# Changing a nanobody against a Blautia response regulator

The target is a Blautia response regulator with CheY-like receiver and winged-helix DNA-binding domains, possibly represented here by just one domain.

Target sequence: MERRILKIQMLGCFSLEYDGKELVLDRNKVSKTTQLFQLILLHSQDGGISKVALIEALYGRSDVENKNGSLNNTIFRLRKQLAAAGLPESSYIRINGGMCTWDPDIKVAVDVCEFKQTKSLPRLQPLLH

Starting nanobody, numbered sequentially: QVQLQESGGGLVQPGGSLRLSCAASGDVFKIAGLGWYRQSPGKQRELVATIFNDGETLHVYSVKGRFTISRENAKNAWYLQMNSLKPEDTGVYYCHAWDGSMRQSWGQGTQVTVSS

Here is the predicted structure of the unmutated complex.
Amino acid sequence: MERRILKIQMLGCFSLEYDGKELVLDRNKVSKTTQLFQLILLHSQDGGISKVALIEALYGRSDVENKNGSLNNTIFRLRKQLAAAGLPESSYIRINGGMCTWDPDIKVAVDVCEFKQTKSLPRLQPLLH
Amino acid sequence: QVQLQESGGGLVQPGGSLRLSCAASGDVFKIAGLGWYRQSPGKQRELVATIFNDGETLHVYSVKGRFTISRENAKNAWYLQMNSLKPEDTGVYYCHAWDGSMRQSWGQGTQVTVSS
Repeated sequence: MERRILKIQMLGCFSLEYDGKELVLDRNKVSKTTQLFQLILLHSQDGGISKVALIEALYGRSDVENKNGSLNNTIFRLRKQLAAAGLPESSYIRINGGMCTWDPDIKVAVDVCEFKQTKSLPRLQPLLH
Repeated sequence: QVQLQESGGGLVQPGGSLRLSCAASGDVFKIAGLGWYRQSPGKQRELVATIFNDGETLHVYSVKGRFTISRENAKNAWYLQMNSLKPEDTGVYYCHAWDGSMRQSWGQGTQVTVSS
């Protein structure tokens, strides 16, 4: 069977395409689920991103009492959003020893990662908002 | 730990309706969300709908407008109202819950058969 690729644009407006169709994960493009997704995608070629680093990035300045629980709930919300958007059933996010990686069974092409292969990028923070 | 029990499955004709129930017991206050999944013979279990503890819902495209997930906090129960049922909706329906510690619970499943 021909393998399909999830195409992800992070430079400019954040957008997703799968099987020739635009996918909408969340109407709120600055949501915690969208930010989590982007962080995992950016780090998956480098062995992933730890839950500790994700908590700092997403909740480091918040007064949320149970930051680990908040991250875990956001991971499950993202999984449900990806499944509801029409991707094949998967865990999407693998968690091993506290490290979060994108599941390689869902092939992805991320424009920012392709750009980094040819030259250095300055910052991605403005693109994640 | 949370225990889940589905009920309400059965045999219906195309165009009919069913309401599935998922009753939770145990550490129910820890549930961060609940989803309904289904598994047709020879296929992977697939998401149908989910509801989060803030009340937001998601439904897959194939059931949108026909199925509605809901919860009743006073009874620690969740429902899947299934209207306009089609033969392709046939399968075993499972409820699935997760909590903030990454713990997950699955029910045993309830059979839904849509057949003329």

All structures and binding outcomes here are computer predictions, not measurements.

## F52D/S101G

With the starting nanobody as the reference, what does F52D/S101G do? In the binder, CDR2's Phe52 rests against target Arg77 and Lys80, while CDR3's Ser101 grazes target Asn72.

Predicted binding is greatly reduced, and no reliable pose emerges. Aspartate complements those basic residues in charge but may not replace the ring's broad contact; glycine could also loosen CDR3.

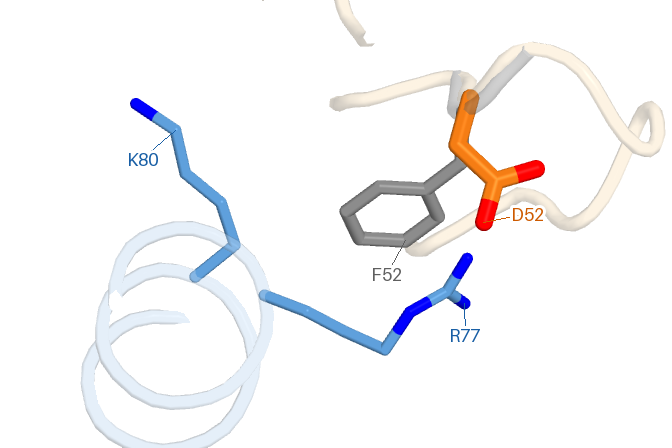
F52D is overlaid on the reference pose near target Arg77 and Lys80, with the old side chain gray, the new orange and the target blue. Dashes in these pictures mark polar contacts in a single prediction; some don't hold up in repeat predictions, and the text doesn't count them.

## F52L/L58E

How does F52L/L58E fare? Besides Phe52, it changes CDR2's Leu58, which lies against target helix residues Lys80, Gln81 and Ala84.

The variant ranks far lower, with its placement uncertain. Both changes remove nonpolar surface, which may be needed around the hydrocarbon stem of target Lys80.

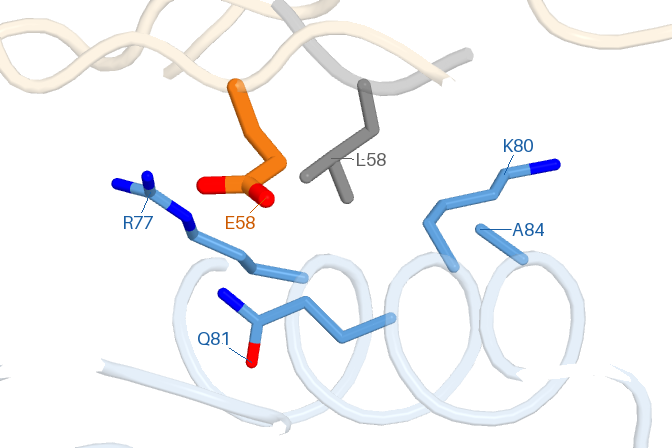
L58E is shown with target Arg77, Lys80, Gln81 and Ala84.

## D54N/G100R

What follows from D54N/G100R? CDR2's Asp54 forms a salt bridge with target Arg77, and the backbone of CDR3's Gly100 hydrogen-bonds to target Asn72.

Predicted affinity decreases sharply, leaving no dependable contacts to inspect. Removing an acid and adding arginine plausibly works against this positively charged site.

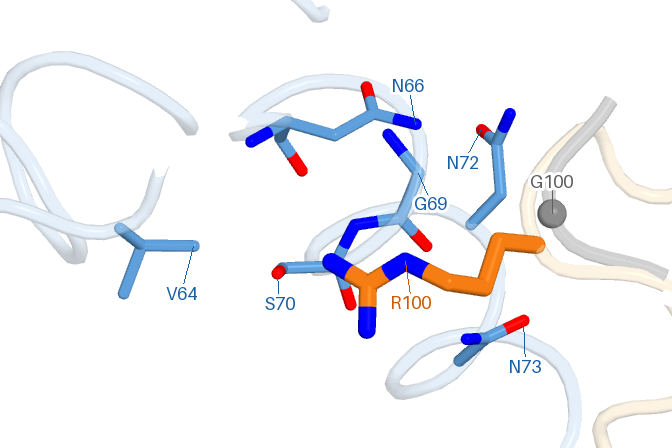
G100R is superimposed on the reference pose near target Asn66, Gly69 and Asn72.

## T50R/S101T

What about T50R/S101T? CDR2's Thr50 sits against target Lys80, whereas binder Ser101 only brushes target Asn72.

The pair is predicted to be very harmful, and the binding geometry is unresolved. Arginine might crowd or repel target Lys80, though threonine's added methyl group could also matter.

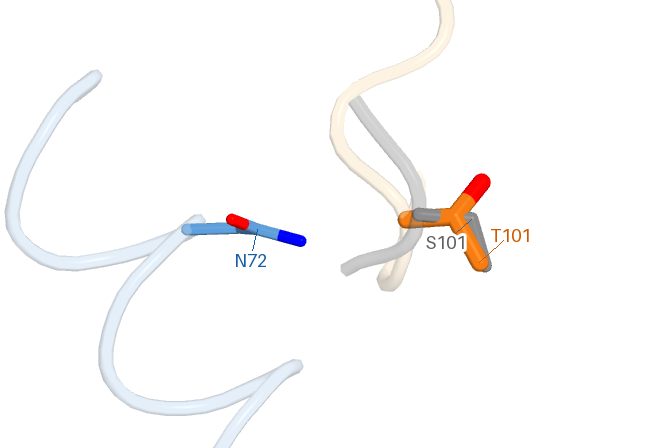
S101T is placed on the reference pose beside target Asn72.

## D54S/D99R

Does D54S/D99R suit the site? Binder Asp54 pairs with target Arg77, and CDR3's Asp99 lightly touches target Asn73.

This variant ranks far below the reference and lacks a convincing pose. Serine cannot keep the salt bridge, and both changes make the binder more positive, probably a poor match here.

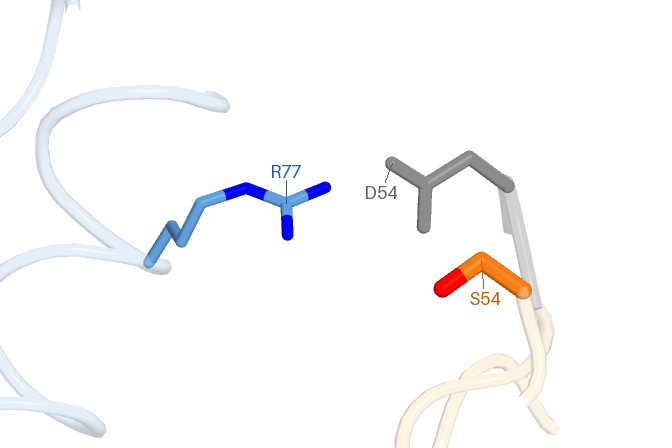
D54S appears with target Arg77.

## L58Y/S101T

Where does L58Y/S101T rank? Binder Leu58 contacts target Lys80, Gln81 and Ala84, while binder Ser101 skims target Asn72.

It ranks much lower, with no trustworthy complex. Tyrosine may fit poorly against the helix, but S101T, also present in T50R/S101T, could contribute.

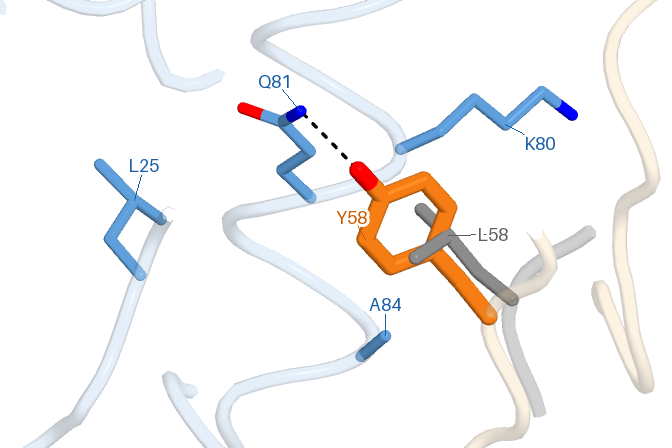
L58Y is drawn among target Leu25, Lys80, Gln81 and Ala84.

## F52I/H96L

What happens with F52I/H96L? Both original residues meet target Lys80, binder Phe52 through packing and CDR3's His96 through a hydrogen bond.

Predicted binding is strongly reduced, and the new contacts are uncertain. Leucine cannot supply that hydrogen bond, and branched isoleucine may be a poor substitute for a flat ring.

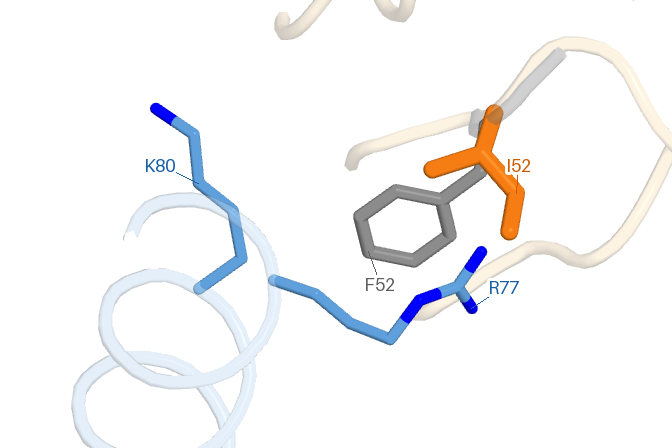
F52I is overlaid on the reference pose by target Arg77 and Lys80.

## F52Y/L58V

How do the conservative changes F52Y/L58V compare? Binder Phe52 and Leu58 together cover target Arg77, Lys80, Gln81 and Ala84.

They are predicted to be very harmful, yielding no reliable pose. This patch may need a close fit, which either an extra hydroxyl or a shorter side chain could disturb.

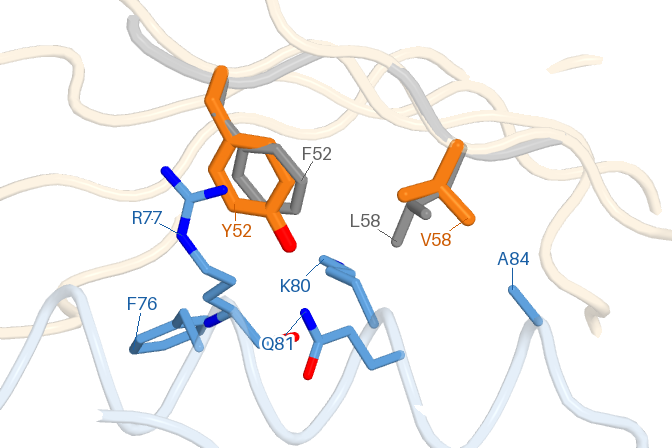
F52Y/L58V is laid over the reference pose near target Arg77, Lys80, Gln81 and Ala84.

## F52W/E56W

What comes of F52W/E56W? Binder Phe52 leans on target Arg77 and Lys80, and CDR2's Glu56 makes a salt bridge with that arginine.

Predicted affinity decreases steeply, and the arrangement is doubtful. The lost charge, the bulk of the tryptophans, or both may be responsible.

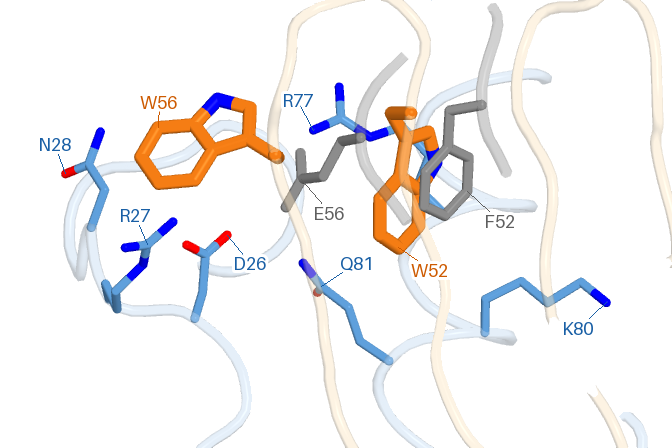
F52W/E56W is shown with target residues including Arg27, Arg77, Lys80 and Gln81.

## T50M/G100N

Does T50M/G100N make a difference? Binder Thr50 touches target Lys80, and binder Gly100 bonds through its backbone to target Asn72.

The variant ranks far lower, without a credible pose. Methionine might overfill the space beside the lysine, but its effect cannot be separated from asparagine's.

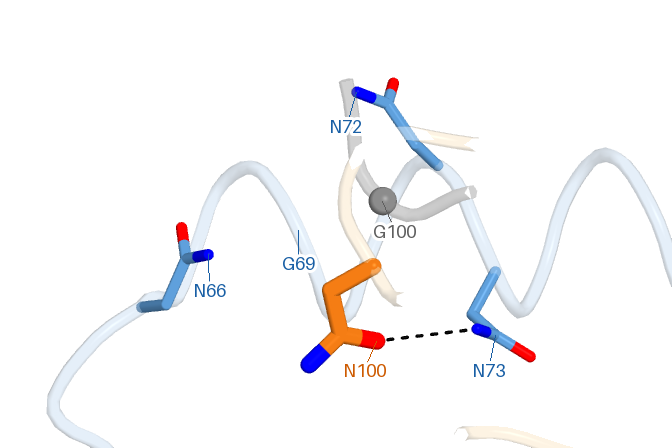
G100N appears with target Asn66, Gly69, Asn72 and Asn73.

## A32T/F52W

And A32T/F52W? CDR1's Ala32 has marginal contact with target Asn73, while binder Phe52 lies against target Arg77 and Lys80.

Predicted binding is greatly reduced, with no clear placement. Binder Glu56 is intact this time, which casts suspicion on tryptophan's larger ring, although A32T remains a possible cause.

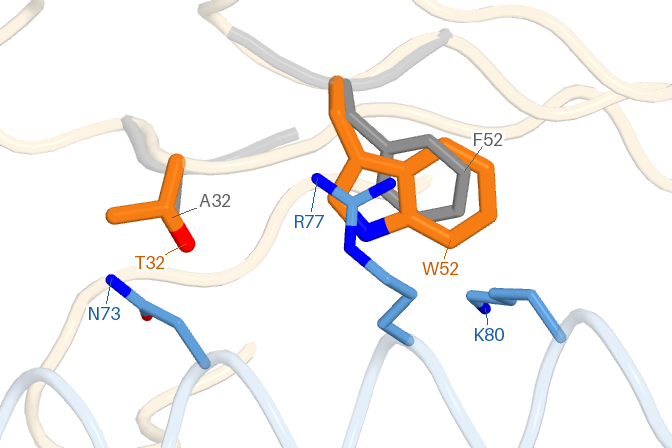
A32T/F52W is superimposed on the reference pose with target Asn73, Arg77 and Lys80.

## L58D/Q104M

What is the effect of L58D/Q104M? Binder Leu58 meets target Lys80, Gln81 and Ala84, and CDR3's Gln104 rests on target Phe76.

The combination is predicted to be severely harmful, and its contacts cannot be assigned. Short, charged aspartate probably sacrifices leucine's packing despite the nearby lysine; methionine's part is unknown.

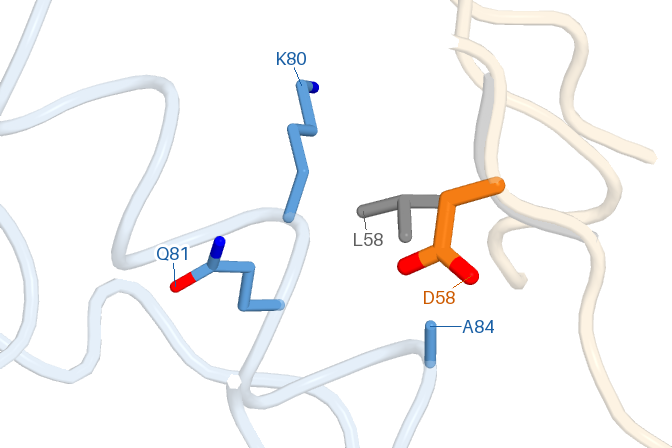
L58D is set on the reference pose beside target Lys80, Gln81 and Ala84.

## F52L/D99S

How does F52L/D99S do? It replaces the binder ring against target Arg77 and Lys80, and the acid grazing target Asn73.

It ranks much lower and gives no dependable pose. Leucine's nonpolar character may be insufficient without phenylalanine's shape, and losing a negative charge could add to the cost.

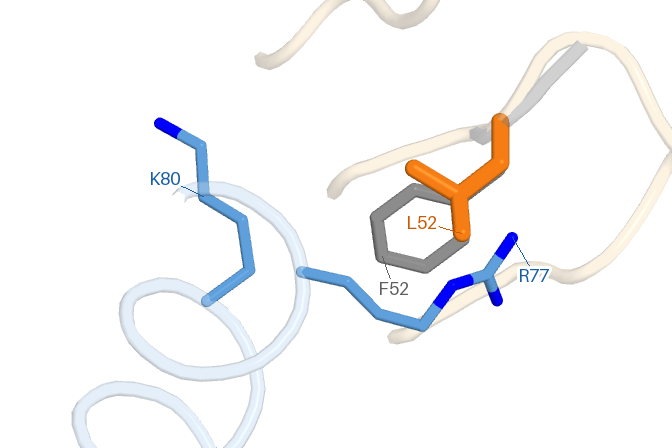
F52L is overlaid on the reference pose next to target Arg77 and Lys80.

## K30S/G100S

What happens with K30S/G100S? CDR1's Lys30 has no consistent target contact, while the backbone of binder Gly100 hydrogen-bonds to target Asn72.

Predicted binding is improved, and this variant becomes the reference. Binder Ser100 keeps the backbone bond and adds packing against target Gly69, although framework Leu47 loses contact with target Lys80. Binder Ser30 forms no lasting contact.

A small side chain at position 100 may fill space left open by the target's glycine. Removing binder Lys30 could also ease long-range repulsion, so neither change can take sole credit.

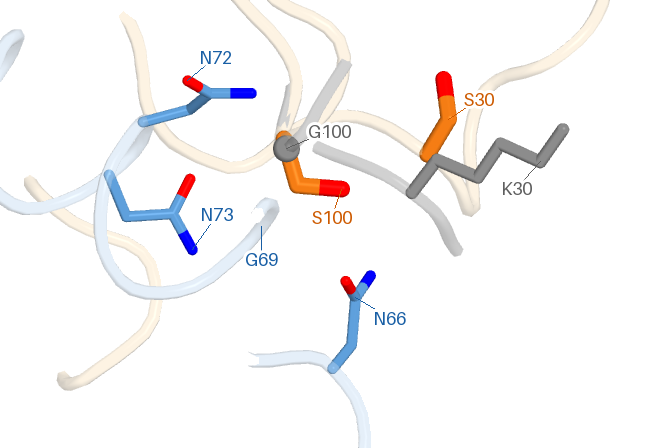
K30S/G100S is shown with target Asn66, Gly69, Asn72 and Asn73.

## S100D/Q104E

How does S100D/Q104E compare with this reference? Binder Ser100 touches target Gly69 and bonds to Asn72, while binder Gln104 lies on target Phe76.

Predicted affinity increases, making this the reference, with K30S retained. Binder Asp100 keeps serine's contacts and gains a hydrogen bond to Asn66 in a target loop. Binder Glu104 stays against target Phe76. In the framework, Leu47 regains target Lys80 and Val60 now meets target Ala84.

The added bond and a more negative binder facing a basic site are plausible reasons, though the individual effects are not isolated.

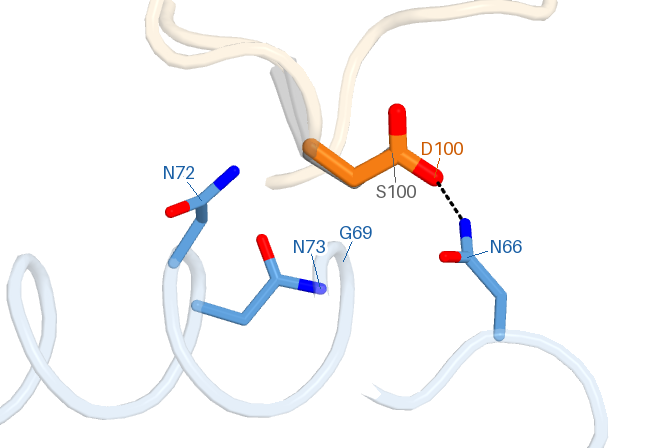
S100D is drawn with target Asn66, Gly69, Asn72 and Asn73.

## D54I/S101T

What does D54I/S101T do in this background? Binder Asp54 forms its salt bridge with target Arg77, and binder Ser101 just reaches target Asn72.

The variant ranks far lower, with no reliable pose, so the reference stays. Losing the salt bridge is a likely cause, consistent with the asparagine and serine variants at position 54, but S101T also appears only in low-ranking pairs.

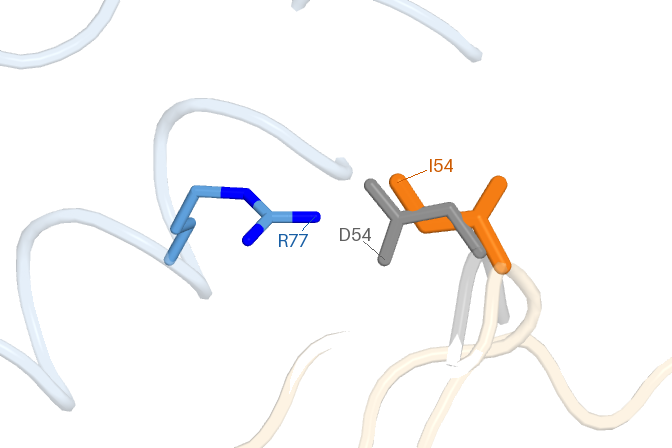
D54I is placed on the reference pose beside target Arg77.

## K30S/G100D/Q104E and the target's preferences

The best design carries K30S/G100D/Q104E relative to the start, ranks far higher than it, and has a confidently predicted interface.

Final sequence: QVQLQESGGGLVQPGGSLRLSCAASGDVFSIAGLGWYRQSPGKQRELVATIFNDGETLHVYSVKGRFTISRENAKNAWYLQMNSLKPEDTGVYYCHAWDDSMRESWGQGTQVTVSS

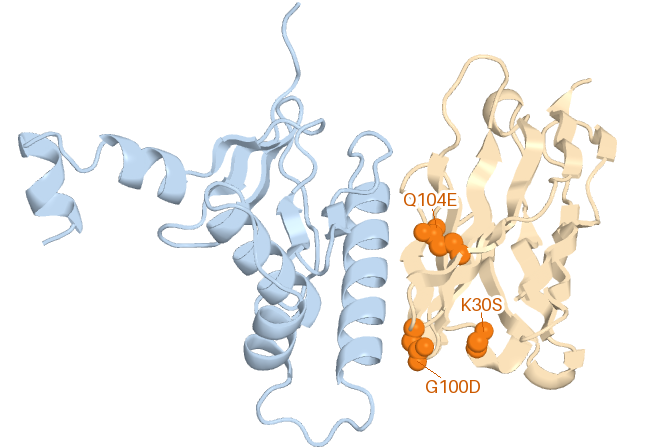
The whole final complex shows the target in pale blue, the binder in pale orange and the K30S/G100D/Q104E side chains as orange spheres.

The predictions favor a binder that closely surrounds target Arg77 and Lys80. The binder's acidic Asp54 and Glu56 pair with the arginine, its Tyr37 and His96 hydrogen-bond to the lysine, and its Leu47, Thr50, Phe52, Leu58 and Trp98 supply packing. Nearby, binder Trp98, Met102 and Glu104 cover target Phe76.

They also favor added negative charge in CDR3, with a short acid at position 100 reaching target Asn66 while its backbone holds target Asn72.

The changes to avoid, by these predictions, are adding positive charge, removing the CDR2 acids, enlarging Thr50, and replacing Phe52 or Leu58, even with acids or similar side chains. Because every variant pairs its changes, these preferences for individual positions remain inferences.